# Side-chain chemistry at a minibinder interface with prolyl-tRNA synthetase

A surface rich in charges and amides poses a chemical problem, because a binder must replace the water it displaces with well-placed polar partners. The site studied here, on a Bacillaceae prolyl-tRNA synthetase, combined such groups with an exposed tryptophan. All structures and outcomes described were computational predictions, not measurements.

The target sequence, possibly a single domain of the enzyme, was: MPKNEYLNGRKTVGKEEIQPAIIEFMRQKGEGVEVSHEEISDFIYNKFGIRFGEINNVMWGLRKDDKRVVKGKQGYSKLVE

The starting 92-residue minibinder was: SLYRKRLNELSDEVFDKQIEALSKFVPDKEDEIANIIGMYQNDIADAILKGSSSLSTLVKNLADEIAKEAGVSAQDVLNIINKVVDELIKSQ

Here is the predicted structure of the unmutated complex.
């Protein structure tokens, strides 16, 4: 499991909150729909107030942890359930 | 912007190519190496796109941190990373 979580100054949010939120965001986009890592980073910032410096690492870790999340084109991932 | 889109795509490619190559070299430290690469990927991508002279320093610092973490030769890591970076530069 990559250690890619960061403090945002007031509150700590762990992977147990981040990963399910990303999956639900991708699910709302649709099964097999490629979602840009930039858009996912913006989503997490809007939801949790956190800006990852390492969104590509976060997505790489998520794809390792949950095989339903797969690599799309460069800079993208998709949910295949 | 167009630059930010290019930067994000190249940064993801830098990450992917470096972890692919280094995972073969040091497979038992993949997660630790990924964390270190993650700290450099945007800066390396930016340096590639701008043709910045800082690229060589970034690559050296990255190689040194990985080598320290994985207990391997810094020169071996540097050689692997330089090959990846050279291929990425050609693709731009």
């Amino acid at each position: 499991m990559p250690k890619n979580e960061y403090l945002n100054g007031r509150k700590t949010v762990g992977k147990e909150e981040i990963q399910p939120a990303i999956i639900e965001f991708m699910r709302q986009k649709g099964e097999g729909v490629e979602v840009s890592h930039e858009e996912i980073s913006d989503f997490i910032y809007n939801k949790f107030g956190i800006r990852f410096g390492e969104i590509n690492n976060v997505m790489w870790g998520l794809r390792k942890d949950d095989k339903r999340v797969v690599k799309g084109k460069q800079g993208y991932s998709k949910l295949v359930e | 912007s167009l630059y930010r889109k290019r930067l994000n795509e190249l940064s993801d490619e830098v990450f992917d190519k470096q972890i692919e190559a280094l995972s073969k070299f040091v497979p038992d430290k993949e997660d630790e190496i990924a964390n270190i690469i993650g700290m450099y990927q945007n800066d390396i991508a930016d340096a590639i796109l701008k043709g910045s002279s800082s690229l060589s320093t970034l690559v050296k610092n990255l190689a040194d941190e990985i080598a320290k973490e994985a207990g391997v030769s810094a020169q071996d890591v540097l050689n692997i990373i330089n090959k990846v970076v050279d291929e990425l530069i050609k693709s731009q």

Each step mutated the binder and compared the variant with the working design, the best obtained up to that point.

## The polar face of helix 1 and the length of helix 2

In step 1, the helix 1 variant Asn8Tyr with Asp12His was predicted to underperform the working design by a wide margin. Asn8 had hydrogen-bonded to target Glu38, while Asp12 had formed a salt bridge with target Lys71 and hydrogen bonds to the Gln74–Gly75 loop. No reliable pose emerged, perhaps because rings could not replace these compact polar groups.

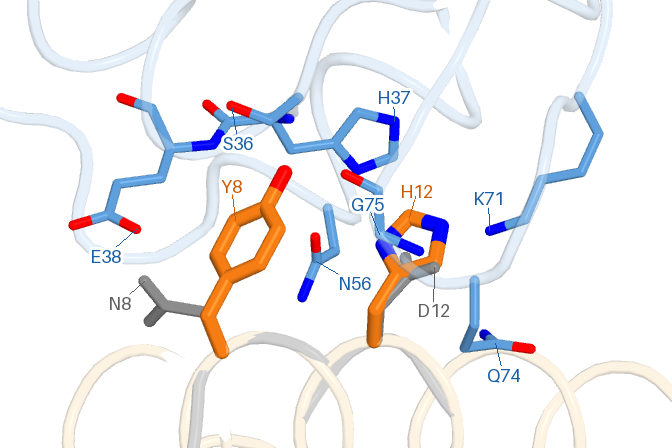
Asp12His and Asn8Tyr laid onto the earlier pose near target Glu38, Lys71 and Gln74, with old side chains gray, new ones orange and target residues blue. The close-ups each come from a single predicted structure, whose polar contacts are dashed; only those that persist from model to model count as bonds in the text.

Given Ile19Val in helix 1 and Asn35Ser in helix 2 at step 2, the binder was expected to bind about as before. Valine still rested on target Trp60. Serine gave up the contact with target Lys3 and the hydrogen bond to Asn57, which therefore appeared dispensable. Neither mutation was kept.

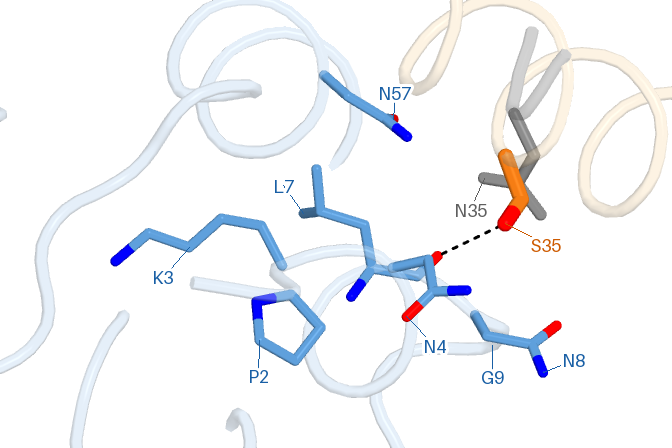
Asn35Ser near target Lys3 and Asn57.

With Gly38His and Asn42Ser in helix 2 at step 3, predicted affinity sank far below that of the working design. Both original residues had grazed target Gly53, and Gly38 also Glu54. The variant could not be placed confidently; an imidazole may have needed room that glycine had left free.

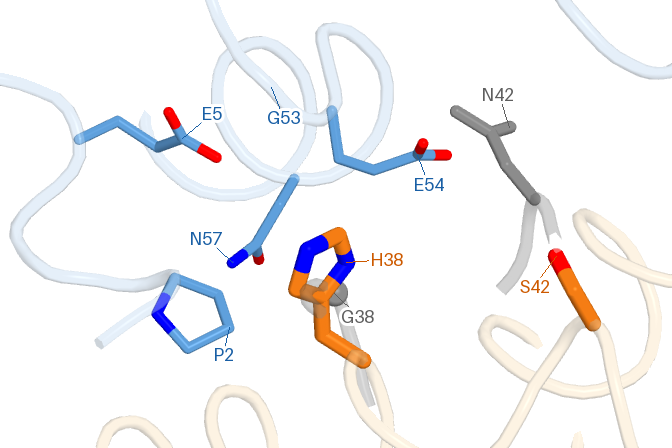
Gly38His and Asn42Ser near target Gly53, Glu54 and Asn57.

Step 4 modified helix 2 through Glu30Leu and Ala34Val, and computed affinity fell. Both original residues had lain against target Trp60, with Glu30 also pairing with Lys64. No dependable pose remained to show whether the lost charge or the branched side chains mattered.

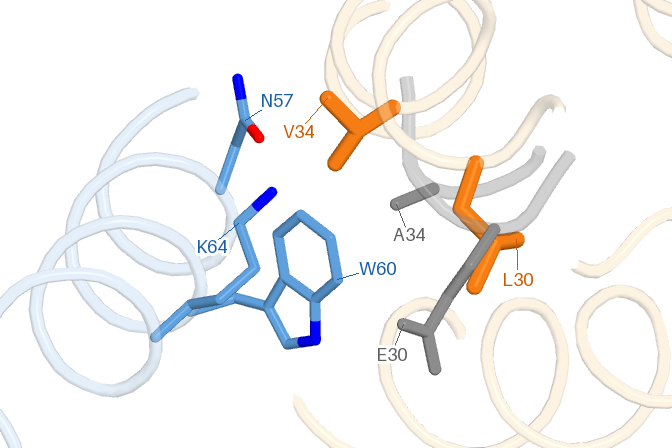
Ala34Val and Glu30Leu near target Asn57, Trp60 and Lys64.

In step 5, Asp31Leu and Gln41Lys, both in helix 2, made the modelled binding much weaker and left the pose uncertain. Asp31 had formed a salt bridge with target Lys64, which leucine could not reproduce. Lysine, meanwhile, put a positive charge where Gln41 had hydrogen-bonded to target Asn56.

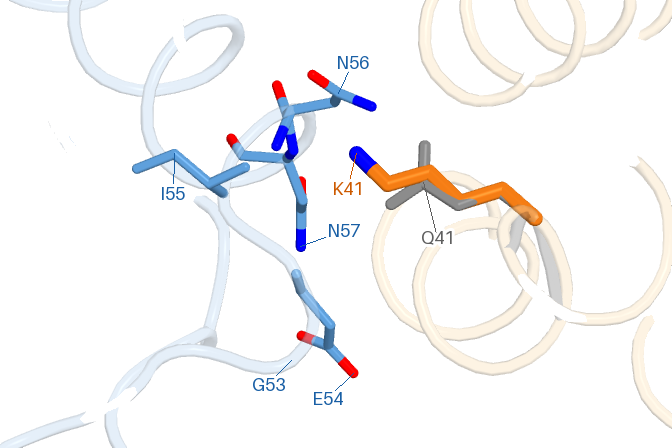
Gln41Lys laid onto the earlier pose near target Glu54, Asn56 and Asn57.

## Around the target's Asn56, Asn57 and Gln74

Step 6 paired Asp12Glu in helix 1 with Ala34Ser in helix 2, and the predicted effect was detrimental. Glutamate retained the charge that had faced target Lys71 but extended its reach, while serine brought a hydroxyl to the alanine's place against Trp60. Either mismatch might have explained the lack of a convincing pose.

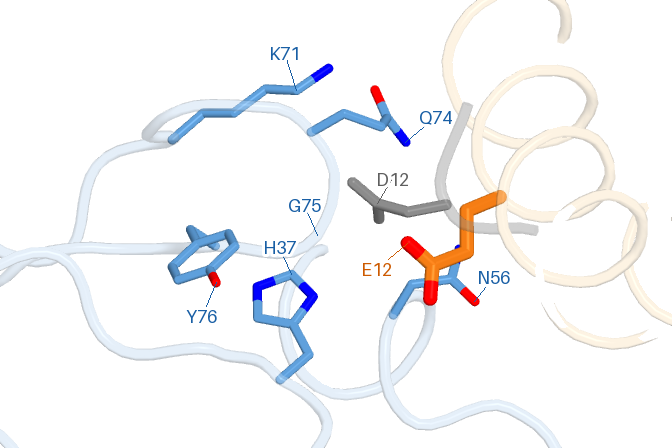
Asp12Glu near target Asn56, Lys71, Gln74 and Gly75.

In step 7, the helix 1 variant Arg4Phe with Phe15Trp was predicted to fall far short of the working design. Arg4 had paired with target Glu38, and Phe15 had packed against Asn56, Asn57 and Trp60. The binder lost its defined pose, plausibly through the missing salt bridge or crowding by the larger indole.

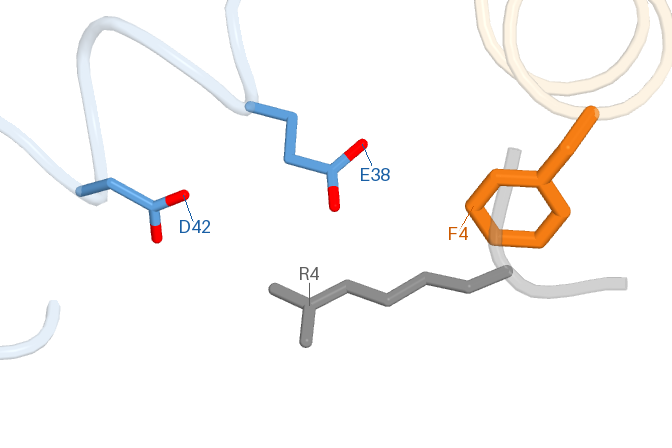
Arg4Phe laid onto the earlier pose near target Glu38 and Asp42.

With Phe15Met in helix 1 and Gln41Asn in helix 2 at step 8, binding was expected to be essentially unchanged. Methionine preserved the phenylalanine's contacts, suggesting that an aromatic ring was not required, while Asn41 shifted from target Asn56 to Glu54. Binder Arg4, Asn8 and Ser11 gained polar links to target Asp42, Asn56 and Glu54, respectively, but hydrogen bonds from Asn8 to target Glu38 and Asn35 to target Asn57 disappeared. The pair was not retained.

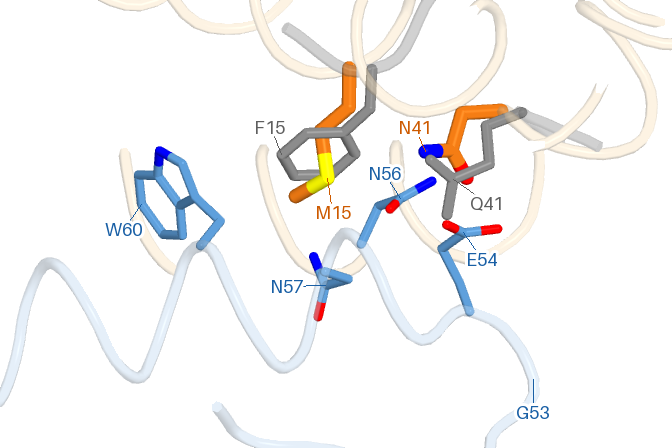
Phe15Met and Gln41Asn near target Glu54, Asn56, Asn57 and Trp60.

Under Glu9Gln in helix 1 and Asn35Phe in helix 2 at step 9, computed affinity dropped steeply, and no trustworthy pose was found. Glu9 had only brushed target Gln74. Since serine had been tolerated at binder position 35, the bulk of phenylalanine seemed a likelier cause than the lost hydrogen bond to target Asn57.

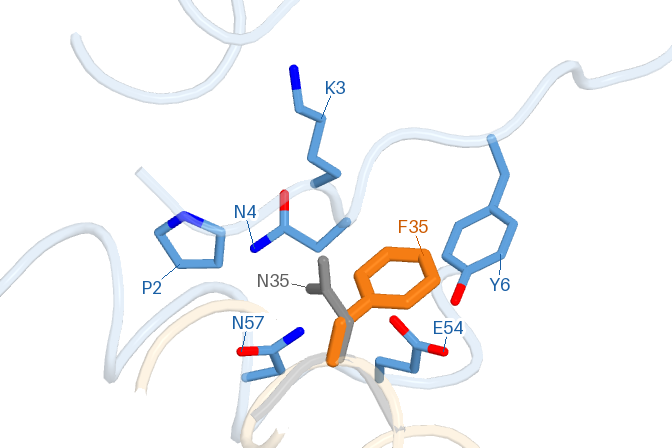
Asn35Phe laid onto the earlier pose near target Lys3, Glu54 and Asn57.

Step 10 altered helix 1 through Asp12Gln and Ile19Lys, and predicted affinity fell sharply. Glutamine removed the charge facing target Lys71, and lysine placed a charge at a hydrophobic contact with Trp60. Either could have accounted for the unresolved pose.

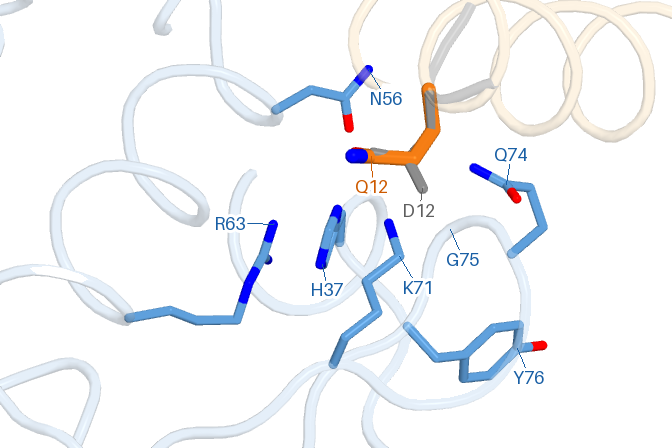
Asp12Gln laid onto the earlier pose near target Lys71, Gln74 and Gly75.

In step 11, Glu13Gln in helix 1 and Asp31Met in helix 2 greatly weakened the modelled binding, leaving no clear pose. Glu13 had rested against target Gln74, a contact that glutamine might have preserved. As in step 5, suspicion fell on the loss of Asp31's salt bridge with target Lys64, although neither step isolated it.

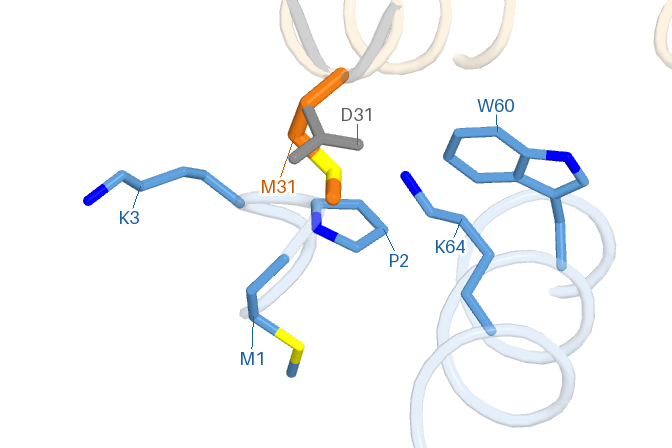
Asp31Met laid onto the earlier pose near target Lys3, Trp60 and Lys64.

Step 12 combined Glu13Pro in helix 1 with Asn35His in helix 2, and the computed verdict was unfavorable. Proline still touched target Gln74, but binder Asp12 and Asp16 lost their hydrogen bonds to it, possibly because proline distorted the helix. His35 merely skimmed target Glu54 and Asn57, and a new backbone hydrogen bond between binder Ala34 and target Asn57 evidently did not compensate.

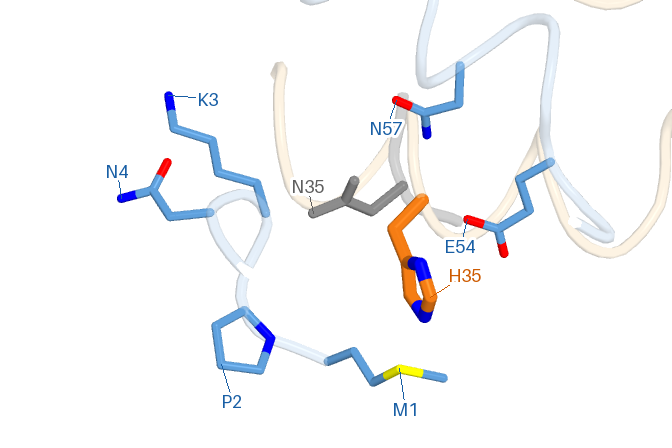
Asn35His near target Lys3, Glu54 and Asn57.

## The flank facing the target's Glu38 and Glu54

In step 13, the helix 2 variant Gln41Ser with Asn42Ser was predicted to outperform the working design by a wide margin. Ser41 gave up glutamine's hydrogen bond to target Asn56, and Ser42 lost the faint contact with Gly53. Binder Ser11 now hydrogen-bonded to target Asn56, while binder Asn8 switched from the side chain of target Glu38 to its backbone. Shorter side chains may have allowed helix 1 to seat better. Both mutations entered the working design, and the presence of Asn42Ser here pointed to Gly38His as the likelier liability in step 3.

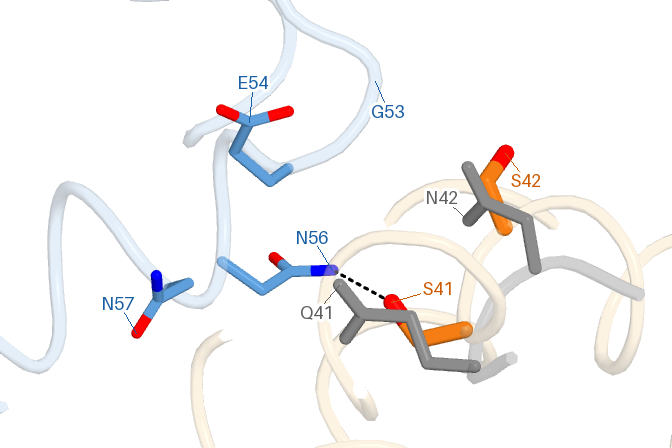
Gln41Ser and Asn42Ser near target Gly53, Glu54 and Asn56.

Given Arg4Asn and Ser11Gln in helix 1 at step 14, the binder was expected to bind far more weakly. Arg4 had by then paired with both target Glu38 and Asp42, whereas the short, neutral asparagine made no lasting contact. Gln11 hydrogen-bonded to target Glu54 instead of Asn56, and binder Asn8 returned to the side chain of target Glu38. Both the lost charge and the reversal of the new bonding pattern probably contributed.

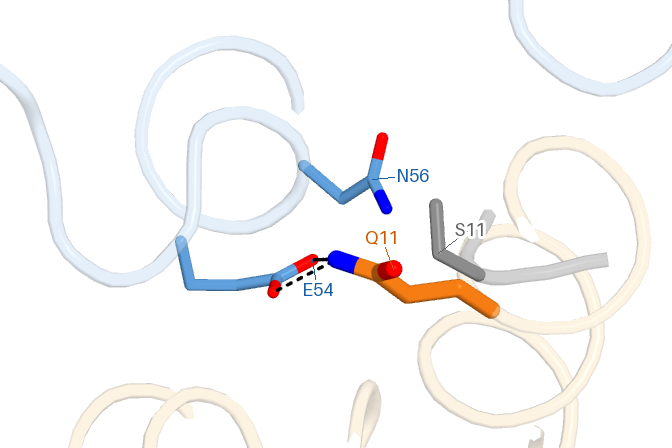
Ser11Gln near target Glu54 and Asn56.

With Ala34Gly and Gly38Ser in helix 2 at step 15, predicted affinity lay far below that of the working design, and the pose was indeterminate. Glycine removed the methyl group that had met target Trp60 and may have loosened the helix. Serine added bulk where Gly38 had passed close to target Gly53, Glu54 and Asn57.

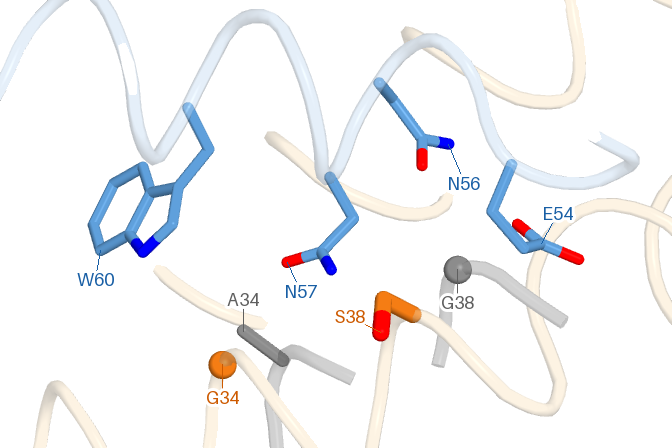
Gly38Ser and Ala34Gly near target Glu54, Asn57 and Trp60.

Step 16 modified helix 1 through Asn8Gln and Ile19Met, and modelled affinity declined. Methionine kept the contact with target Trp60, but Gln8 only packed against Glu38, without asparagine's hydrogen bond to its backbone. The longer amide may have overshot that partner.

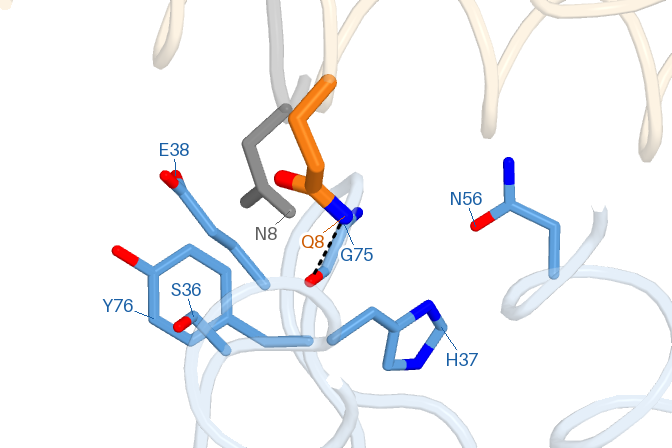
Asn8Gln near target His37, Glu38 and Gly75.

## The target's Trp60 and Lys71

In step 17, Ile19Leu in helix 1 and Lys60Ser in helix 3 strengthened the predicted binding. Leucine packed on target Trp60 as isoleucine had, and binder position 60 made no persistent contact before or after. Binder Glu30 even lost its salt bridge with target Lys64, so the contacts did not explain the gain. Leucine's greater helix propensity may have helped. Both mutations were carried forward.

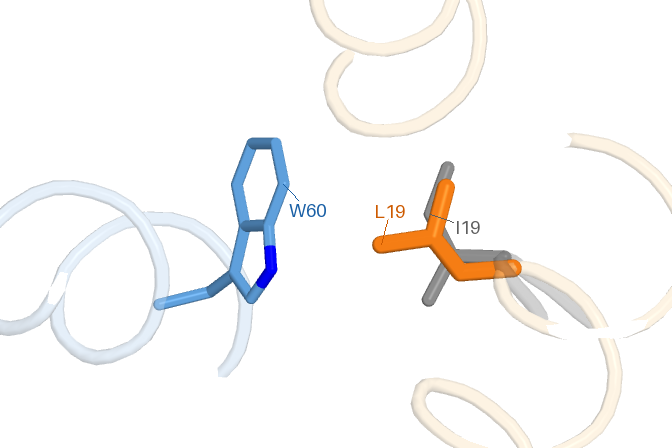
Ile19Leu beside target Trp60.

Step 18 introduced Asp12Asn and Asp16Lys in helix 1, and the predicted effect was severely detrimental. Both aspartates had paired with target Lys71 and hydrogen-bonded to Gln74. Neutralizing one and reversing the charge of the other probably turned attraction into repulsion, consistent with the absence of a credible pose.

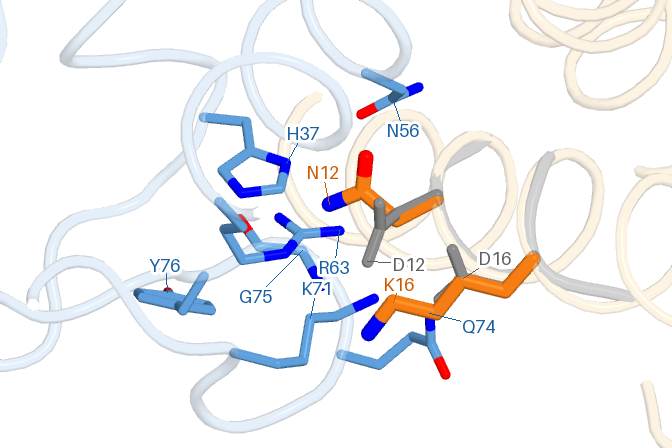
Asp12Asn and Asp16Lys laid onto the earlier pose near target Lys71 and Gln74.

In step 19, the variant bearing Asp12Thr in helix 1 and Asn35Tyr in helix 2 was computed to underperform the working design badly. Threonine lacked the carboxylate that had engaged target Lys71 and the Gln74–Gly75 loop, while tyrosine replaced the small amide bonded to Asn57 with a ring. No secure pose was available to separate these effects.

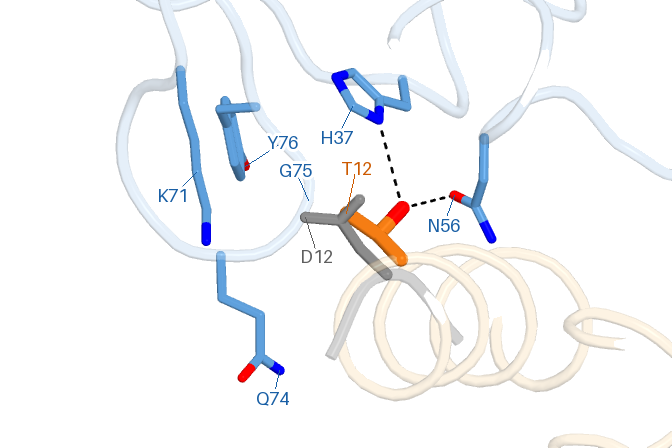
Asp12Thr near target Lys71, Gln74 and Gly75.

## The interface as a whole

The best design was that of step 17, carrying Ile19Leu, Gln41Ser, Asn42Ser and Lys60Ser. Its interface was modelled with confidence, and it was predicted to bind far better than the starting design.

Its sequence was: SLYRKRLNELSDEVFDKQLEALSKFVPDKEDEIANIIGMYSSDIADAILKGSSSLSTLVSNLADEIAKEAGVSAQDVLNIINKVVDELIKSQ

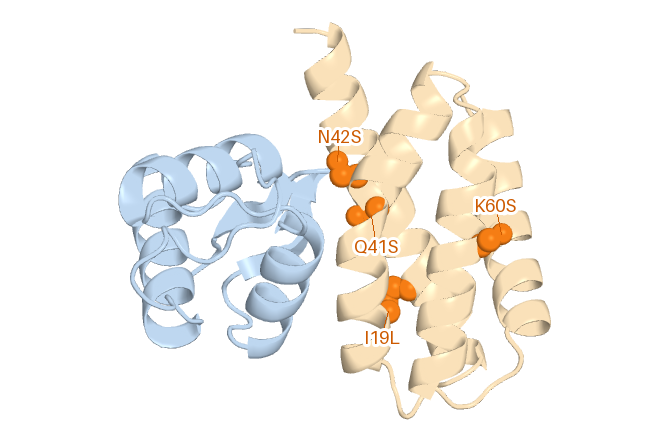
The final complex, with the target pale blue, the binder pale orange and side chains that differ from the start as orange spheres.

Because mutations came in pairs, preferences at individual positions remained inferences. The predictions favored a polar helix 1 anchored by binder Asp12, which, together with Asp16, engaged target Lys71 and Gln74. Every variant replacing Asp12 fared worse, even with glutamate, suggesting that both charge and length mattered. They also favored binder Arg4 opposite target Glu38, Asp31 opposite target Lys64, and the short polar Asn8 and Ser11 facing the target's Glu38 backbone and Asn56, respectively.

Around target Trp60, the predictions favored moderately sized hydrophobic groups on the binder: phenylalanine or methionine at 15, leucine at 19, where isoleucine and valine also served, and alanine at 34. Along the rest of helix 2 they favored small residues, with asparagine or serine at 35, glycine at 38 and serines at 41 and 42. The changes to avoid, on this computed evidence, were rings at 35 or 38, proline at 13, lysine at 16, 19 or 41, and removal of the charges facing the target's Glu38, Lys64 and Lys71, apart from the apparently dispensable pairing of binder Glu30.